Biochemist: How does a small protein grip a patch that mixes exposed hydrophobic side chains with charges of both signs? That is the problem on this antitoxin component of a Weissella toxin-antitoxin system.

The target: MENNNKDIRYLKAMLQFVDEIQEIASRQPLVDILDKPDVELSAIMMKLTQIGELVGRLSFNTIENYPDVPWIQIKGLRNTIVHEYEKVDREQLKDVITTDLDSLKDMLNDVVRNELRRTRNEF

The starting minibinder: SSDDNLNDEQKPARVVAFLLAKLKRSRSDDLLGYVRRNYGEMLREGAELGLNAENVRSLVDLLAASADEAEARGKLRRMAQFYFDEDDVQ

The predicted pose of the binder on its target:
Amino acid sequence: MENNNKDIRYLKAMLQFVDEIQEIASRQPLVDILDKPDVELSAIMMKLTQIGELVGRLSFNTIENYPDVPWIQIKGLRNTIVHEYEKVDREQLKDVITTDLDSLKDMLNDVVRNELRRTRNEF
Amino acid sequence: SSDDNLNDEQKPARVVAFLLAKLKRSRSDDLLGYVRRNYGEMLREGAELGLNAENVRSLVDLLAASADEAEARGKLRRMAQFYFDEDDVQ
Repeated sequence: MENNNKDIRYLKAMLQFVDEIQEIASRQPLVDILDKPDVELSAIMMKLTQIGELVGRLSFNTIENYPDVPWIQIKGLRNTIVHEYEKVDREQLKDVITTDLDSLKDMLNDVVRNELRRTRNEF
Repeated sequence: SSDDNLNDEQKPARVVAFLLAKLKRSRSDDLLGYVRRNYGEMLREGAELGLNAENVRSLVDLLAASADEAEARGKLRRMAQFYFDEDDVQ
């Protein structure tokens, strides 16, 4: 019961970070962010890290109730992009920003919707 | 009241580690039976260790609701893989 309310807050925080990444990426061509790594790239990477940490706080029921969500991949998202000595894999990051974040946003919105319905339907 | 601070150190990962260590010490081959027989003990021991009570109960309930041993072990393996980056968790 109490874990579902906390999960909804964590999921919404993840959605907020996704929105913030997409907003940063919308201000200029992605190639410019990747070719001239500056505060934008650092902010994107920090927000990806925060998403992974929030996933790690989700309850056991949420992880098991949504097996189609790739929770492990989301939790380790930064680690799949960053190589040794914090070198960013440009093609992995490009795929995340252009494709994976939209899919993640859709999946997280579905989970939030279902969890809100579950919390309000106590039959 | 029981509204103790739920900090990052009391995340679900701590509860999974607790159960894995307890199973290792018991050397039980019967995860599902072990969890059902030791339900109250796990809640009590978790509380003594400062673990989040709702997380302990959630994990134990999730495992205890399994249809058979294979399902219970699958759930525990997925939880261990999710919270820890290693495949050698037993």

Structural biologist: It has to cover the target's Phe60 and Ile63 while accommodating Arg57, Glu64 and Lys75. Every structure and outcome here is computed by a prediction model, with nothing measured in a lab.

Biochemist: The first mutant has alanine in place of Pro12 and threonine in place of Val15, in the binder's first helix. Both original residues touch the target's Phe60, and the proline also meets Arg57.

Structural biologist: It ranks far better and becomes the current lead. Both replacements still touch Phe60, and binder Glu9 gains a salt bridge to the target's Lys75. Removing proline may relax the helix, though either edit could be responsible.

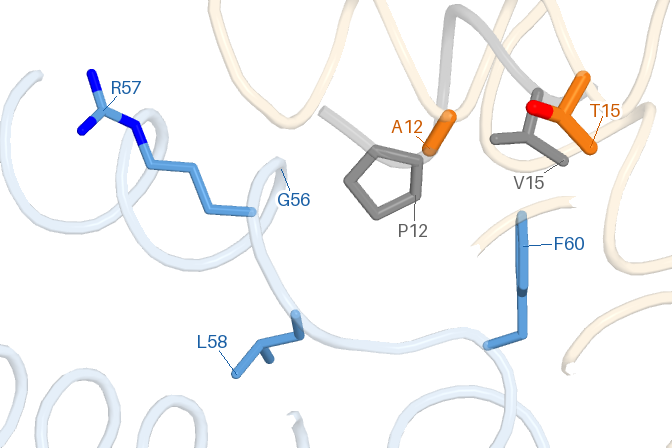
Alanine in place of Pro12 and threonine in place of Val15 near target Arg57 and Phe60, with old side chains gray, new ones orange and target residues blue. Only one of the repeated predictions is pictured each time, with dashes for its possible hydrogen bonds; a bond that most other predictions lack is treated as absent in the text.

Biochemist: What about asparagine in place of Asp8 and arginine in place of Glu9? Asp8 contacts the target's Tyr10 and Arg57, while Glu9 makes that bridge.

Structural biologist: The pair is predicted to be severely damaging. No reliable binding arrangement emerges, plausibly because two negative charges vanish and a positive one arrives beside basic target residues.

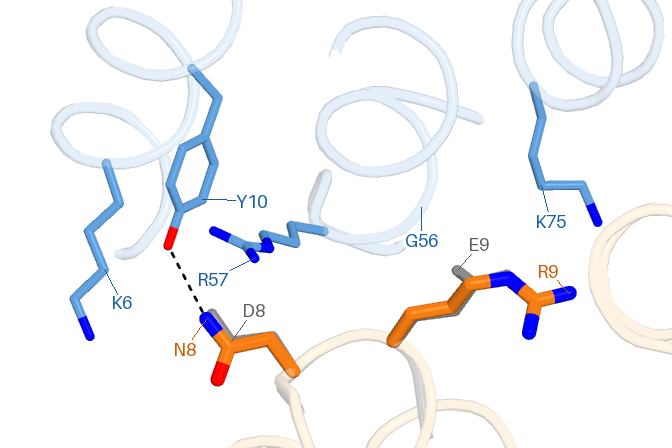
Asparagine in place of Asp8 and arginine in place of Glu9, with target Tyr10, Arg57 and Lys75.

Biochemist: And glutamine in place of Leu31, with leucine in place of Phe82? Leu31 has no lasting contact; Phe82, in helix four, nestles among the target's Val55, Gly56, Ile63, Trp71 and Lys75.

Structural biologist: That is predicted to be neutral, so the lead stays. Leucine lets go of Val55 and Gly56 but keeps the others, including a backbone hydrogen bond to Lys75, and adds Ile72. It apparently fills enough of the pocket.

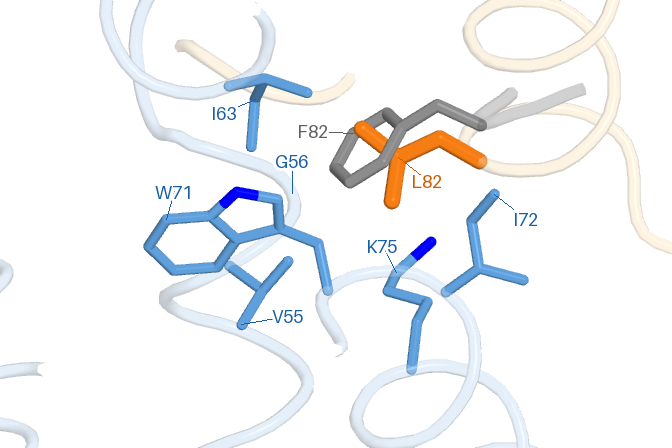
Leucine in place of Phe82, among target Ile63, Trp71, Ile72 and Lys75.

Biochemist: Take glutamate in place of Asn7, a loop residue grazing the target's Arg57, and aspartate in place of the bridging Glu9.

Structural biologist: It ranks worse. Glu7 still only grazes, and Asp9 loses the salt bridge, suggesting that reach matters as well as charge.

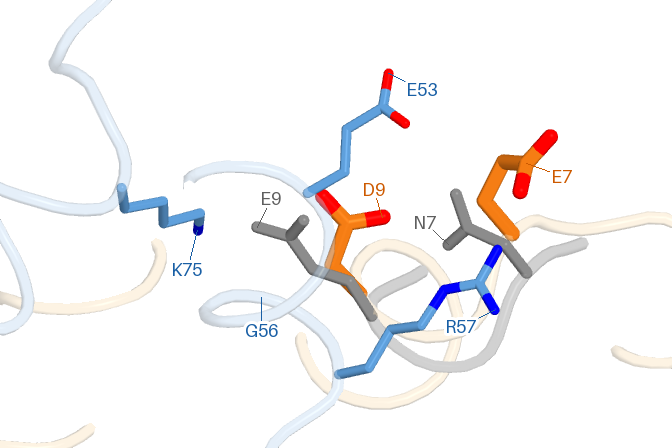
Glutamate in place of Asn7 and aspartate in place of Glu9, near target Arg57 and Lys75.

Biochemist: Suppose we have isoleucine in place of Glu9 and phenylalanine in place of Leu62, which rests against the target's Phe60 and Glu64 from helix three.

Structural biologist: That is predicted to destabilize the complex greatly, leaving no dependable pose. The missing carboxylate, the added bulk or both could be to blame.

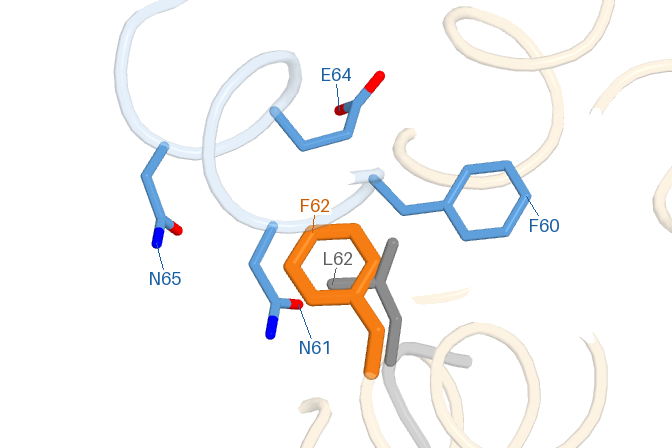
Phenylalanine in place of Leu62, beside target Phe60 and Glu64.

Biochemist: How about tryptophan in place of Leu62, with isoleucine in place of Asn55, which brushes the target's Phe60?

Structural biologist: It ranks far worse. Tryptophan keeps leucine's partners, but binder residues 12, 16 and 55 lose Phe60. The large ring may prop the surfaces apart.

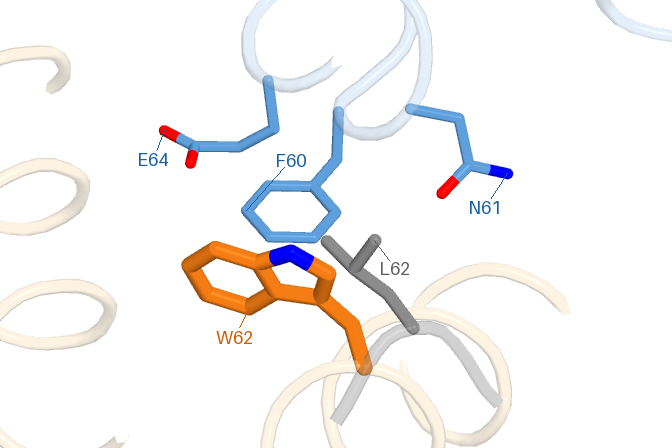
Tryptophan in place of Leu62, beside target Phe60 and Glu64.

Biochemist: Next is glycine in place of Ala12, which touches the target's Phe60, and glycine in place of Asp85, a loop residue without steady contact.

Structural biologist: This is predicted to be beneficial and becomes the current lead. Gly12 hardly meets Phe60, Gly85 stays clear, and binder Asp8 gains a salt bridge to the target's Lys6. Perhaps the first helix settles more comfortably, but neither edit is isolated.

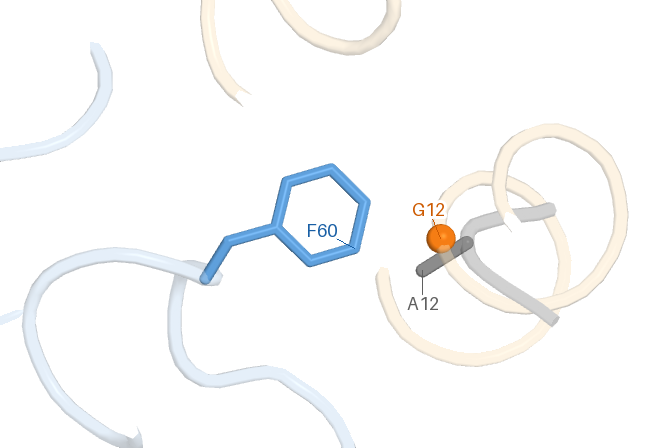
Glycine in place of Ala12, near target Phe60.

Biochemist: Then serine in place of that Asp8, and phenylalanine in place of Leu59, another neighbor of the target's Phe60?

Structural biologist: The prediction is deleterious. Serine loses the bonds to target Lys6 and Tyr10. Phe59 touches Phe60, but binder Thr15, Val16 and Asn55 no longer do, so disturbed packing may contribute too.

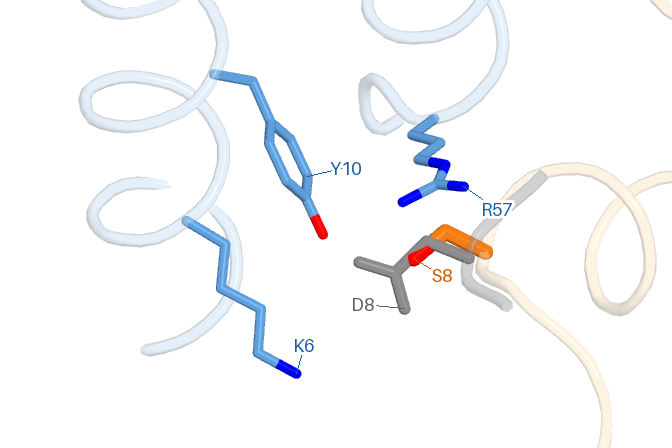
Serine in place of Asp8, with target Lys6, Tyr10 and Arg57.

Biochemist: Consider serine in place of Ala65 and glutamate in place of Arg73. Neither original residue holds on to the target.

Structural biologist: They are predicted to be tolerated, with no gain, and the lead stands. Neither replacement makes steady contact, which probably explains the indifference.

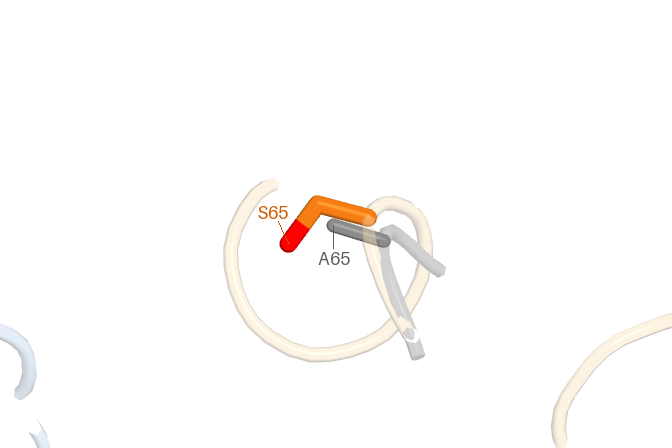
Serine in place of Ala65, with no target residue close enough to draw.

Biochemist: What of histidine in place of Leu62 and glutamate in place of Tyr83? Both originals lie against the target's Phe60.

Structural biologist: The mutant ranks much worse. Histidine adds a hydrogen bond to target Glu64, but Glu83 leaves Phe60, as do binder Thr15 and Asn55. A new polar bond seems poor compensation for lost hydrophobic cover.

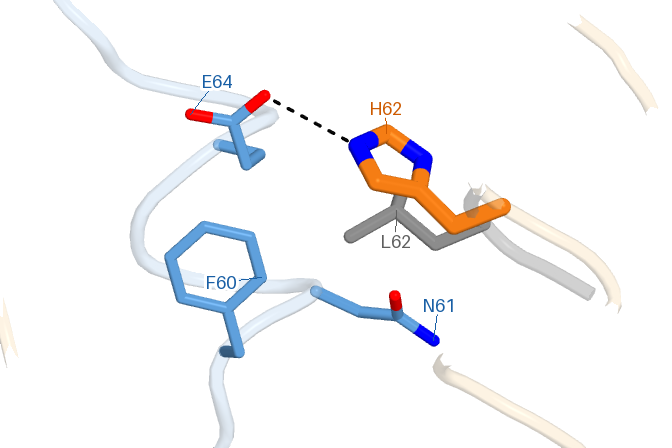
Histidine in place of Leu62, with target Phe60 and Glu64.

Biochemist: Now tyrosine in place of Gly12, which skims the target's Phe60, and glutamine in place of Ser58, which hydrogen-bonds to its Asn61.

Structural biologist: It ranks worse. Tyrosine spreads over target Arg57 through Phe60, and glutamine hydrogen-bonds to the target backbone. Those added contacts don't explain the decline, although position 12 may simply prefer something small.

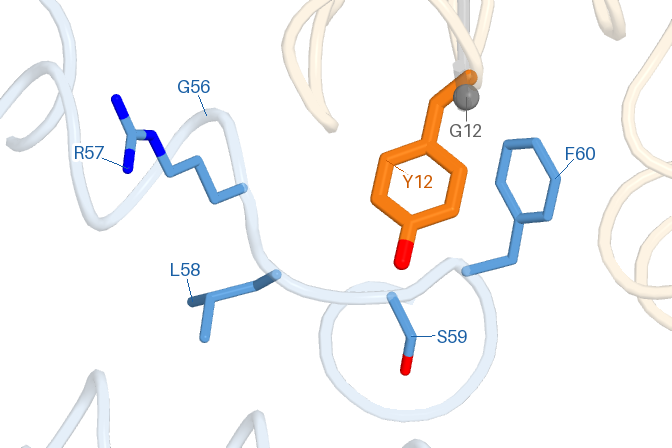
Tyrosine in place of Gly12, alongside target Arg57, Leu58, Ser59 and Phe60.

Biochemist: And tyrosine in place of Leu59 with phenylalanine in place of Tyr83, both at the target's Phe60?

Structural biologist: That is predicted to be highly deleterious. Both rings touch Phe60, and Tyr59 bonds to its backbone, but binder Thr15, Val16 and Asn55 lose it. This echoes the earlier aromatic at 59, hinting at crowding.

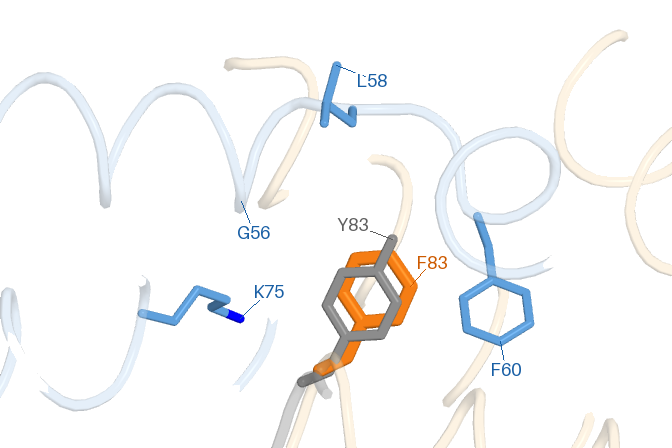
Phenylalanine in place of Tyr83, near target Leu58 and Phe60.

Biochemist: Another has methionine in place of Glu9 and isoleucine in place of Phe82, the salt-bridge and pocket residues.

Structural biologist: It ranks far worse. Methionine cannot pair with target Lys75. Isoleucine keeps the backbone hydrogen bond but lies against only the target's Ile63. Since leucine was tolerated, branching next to the backbone may suit this pocket poorly.

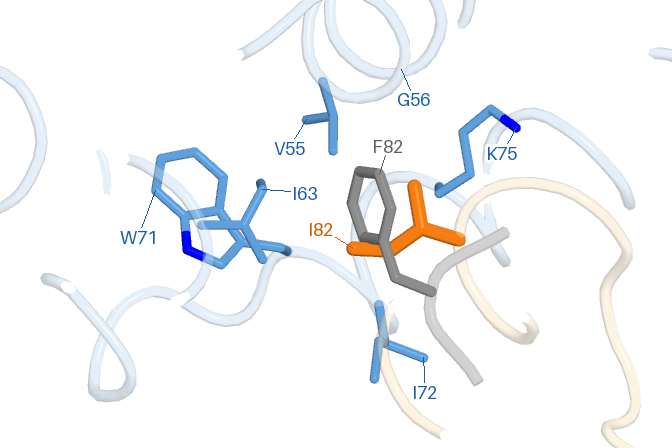
Isoleucine in place of Phe82, with target Ile63, Trp71 and Lys75.

Biochemist: What happens with leucine in place of Asn55, beside the target's Phe60, and aspartate in place of the pocket's Phe82?

Structural biologist: They are predicted to be very damaging, and the model finds no convincing complex. Burying a carboxylate among hydrophobic groups is a likely cost, though Leu55 may share the blame.

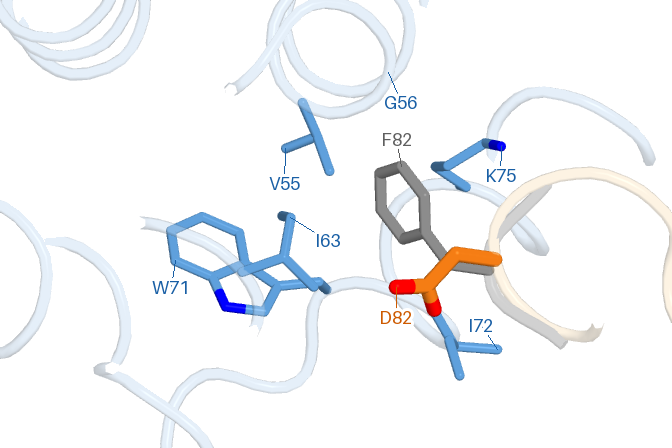
Aspartate in place of Phe82, overlaid on the earlier design's pose near target Ile63 and Trp71.

Biochemist: How about threonine in place of Leu59, on the target's Phe60, and tyrosine in place of Phe82 in the pocket?

Structural biologist: That is predicted to destabilize the complex sharply. Thr59 loses contact, and Tyr82 bonds to the target's Val55 backbone while leaving Trp71 and Ile72. Threonine may be too short, and tyrosine's hydroxyl may redirect the ring.

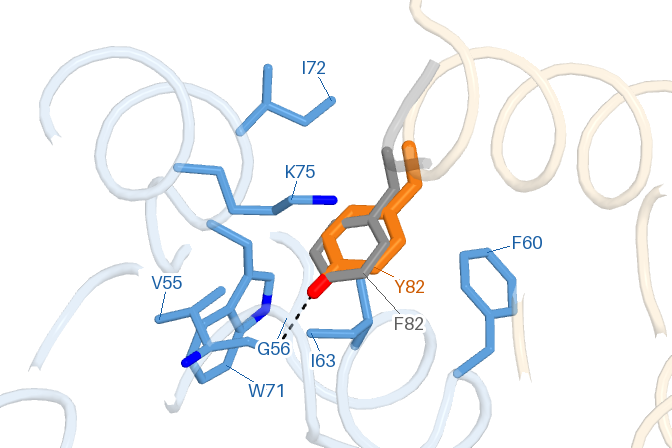
Tyrosine in place of Phe82, with target Val55, Ile63, Trp71 and Ile72.

Biochemist: Take phenylalanine in place of Leu62, between target Phe60 and Glu64, now with asparagine in place of Gln81, which brushes target Ile72.

Structural biologist: It ranks far worse. Both keep their partners, but binder Thr15, Val16 and Asn55 come away from Phe60. Every ring tried at 62 accompanies a large drop, which points to limited room.

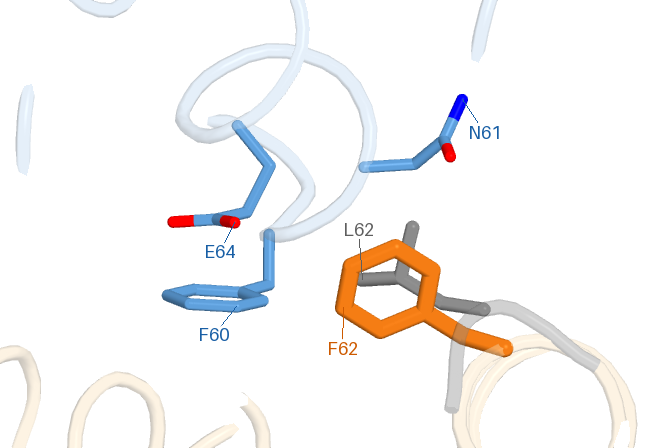
Phenylalanine in place of Leu62, with target Phe60, Asn61 and Glu64.

Biochemist: What about isoleucine in place of Glu54, which grazes the target's Asn3, and alanine in place of the binder's own Lys75, which leans on target Glu64?

Structural biologist: The prediction is strongly deleterious. Ile54 still grazes Asn3, Ala75 loses contact, and the binder shifts position. A long side chain at 75 may help brace it.

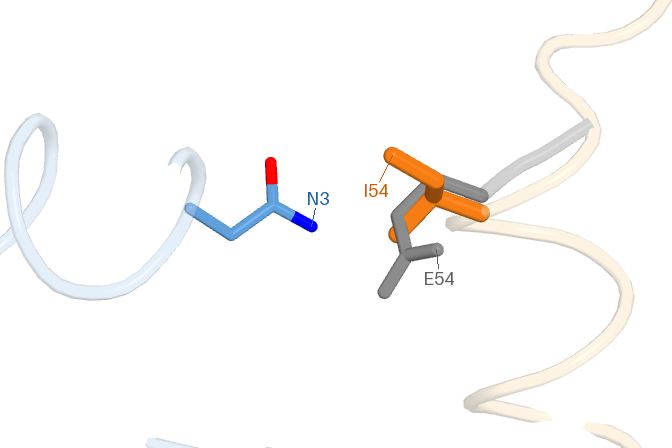
Isoleucine in place of Glu54, near target Asn3.

Biochemist: And aspartate in place of Asn55, at the target's Phe60, with leucine in place of that same binder Lys75?

Structural biologist: That is predicted to be neutral, leaving the lead unchanged. Asp55 keeps Phe60 and Leu75 keeps Glu64, suggesting that bulk matters more than charge at 75.

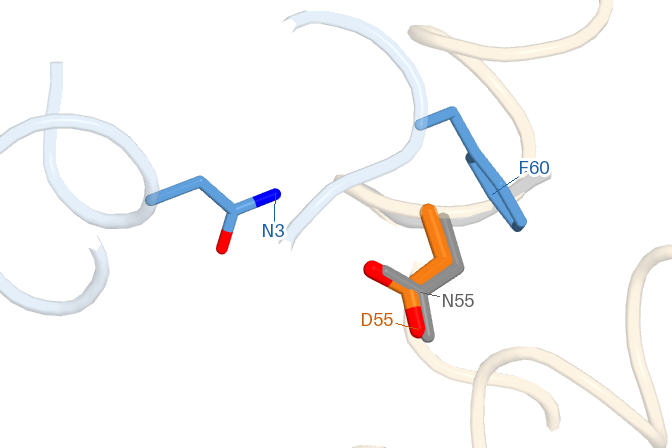
Aspartate in place of Asn55, with target Asn3 and Phe60.

Biochemist: Which design comes out best overall?

Structural biologist: The one carrying glycine in place of Pro12, threonine in place of Val15 and glycine in place of Asp85. It ranks far better than the start, with a confidently predicted interface.

Its sequence: SSDDNLNDEQKGARTVAFLLAKLKRSRSDDLLGYVRRNYGEMLREGAELGLNAENVRSLVDLLAASADEAEARGKLRRMAQFYFGEDDVQ

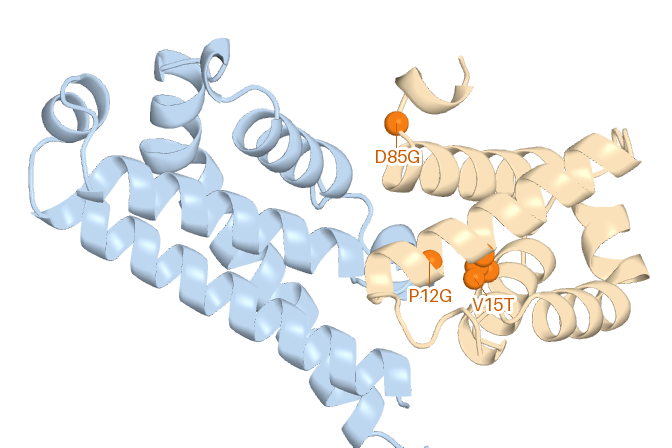
The final complex, with the target pale blue, the binder pale orange and side chains differing from the start as orange spheres.

Biochemist: So what does this target want?

Structural biologist: The predictions favor a close-fitting collar around its Phe60, built from binder Thr15, Val16, Leu59, Leu62, Met79 and Tyr83, with a small residue at 12 and asparagine or aspartate at 55. Binder position 82 suits phenylalanine or leucine for the target's Ile63 and Trp71 pocket. At the rim, binder Asp8 and Glu9 pair with target Lys6 and Lys75, while binder Arg78 and a sizable side chain at 75 meet target Glu64.

Because the edits come in pairs, individual preferences remain inferences. Still, the predictions argue against rings at binder positions 59 and 62, shortening Leu59, removing either acid at 8 and 9, shortening Glu9, and polar or beta-branched residues at 82. Extra contacts do not appear to pay when they disturb the fit around the target's Phe60.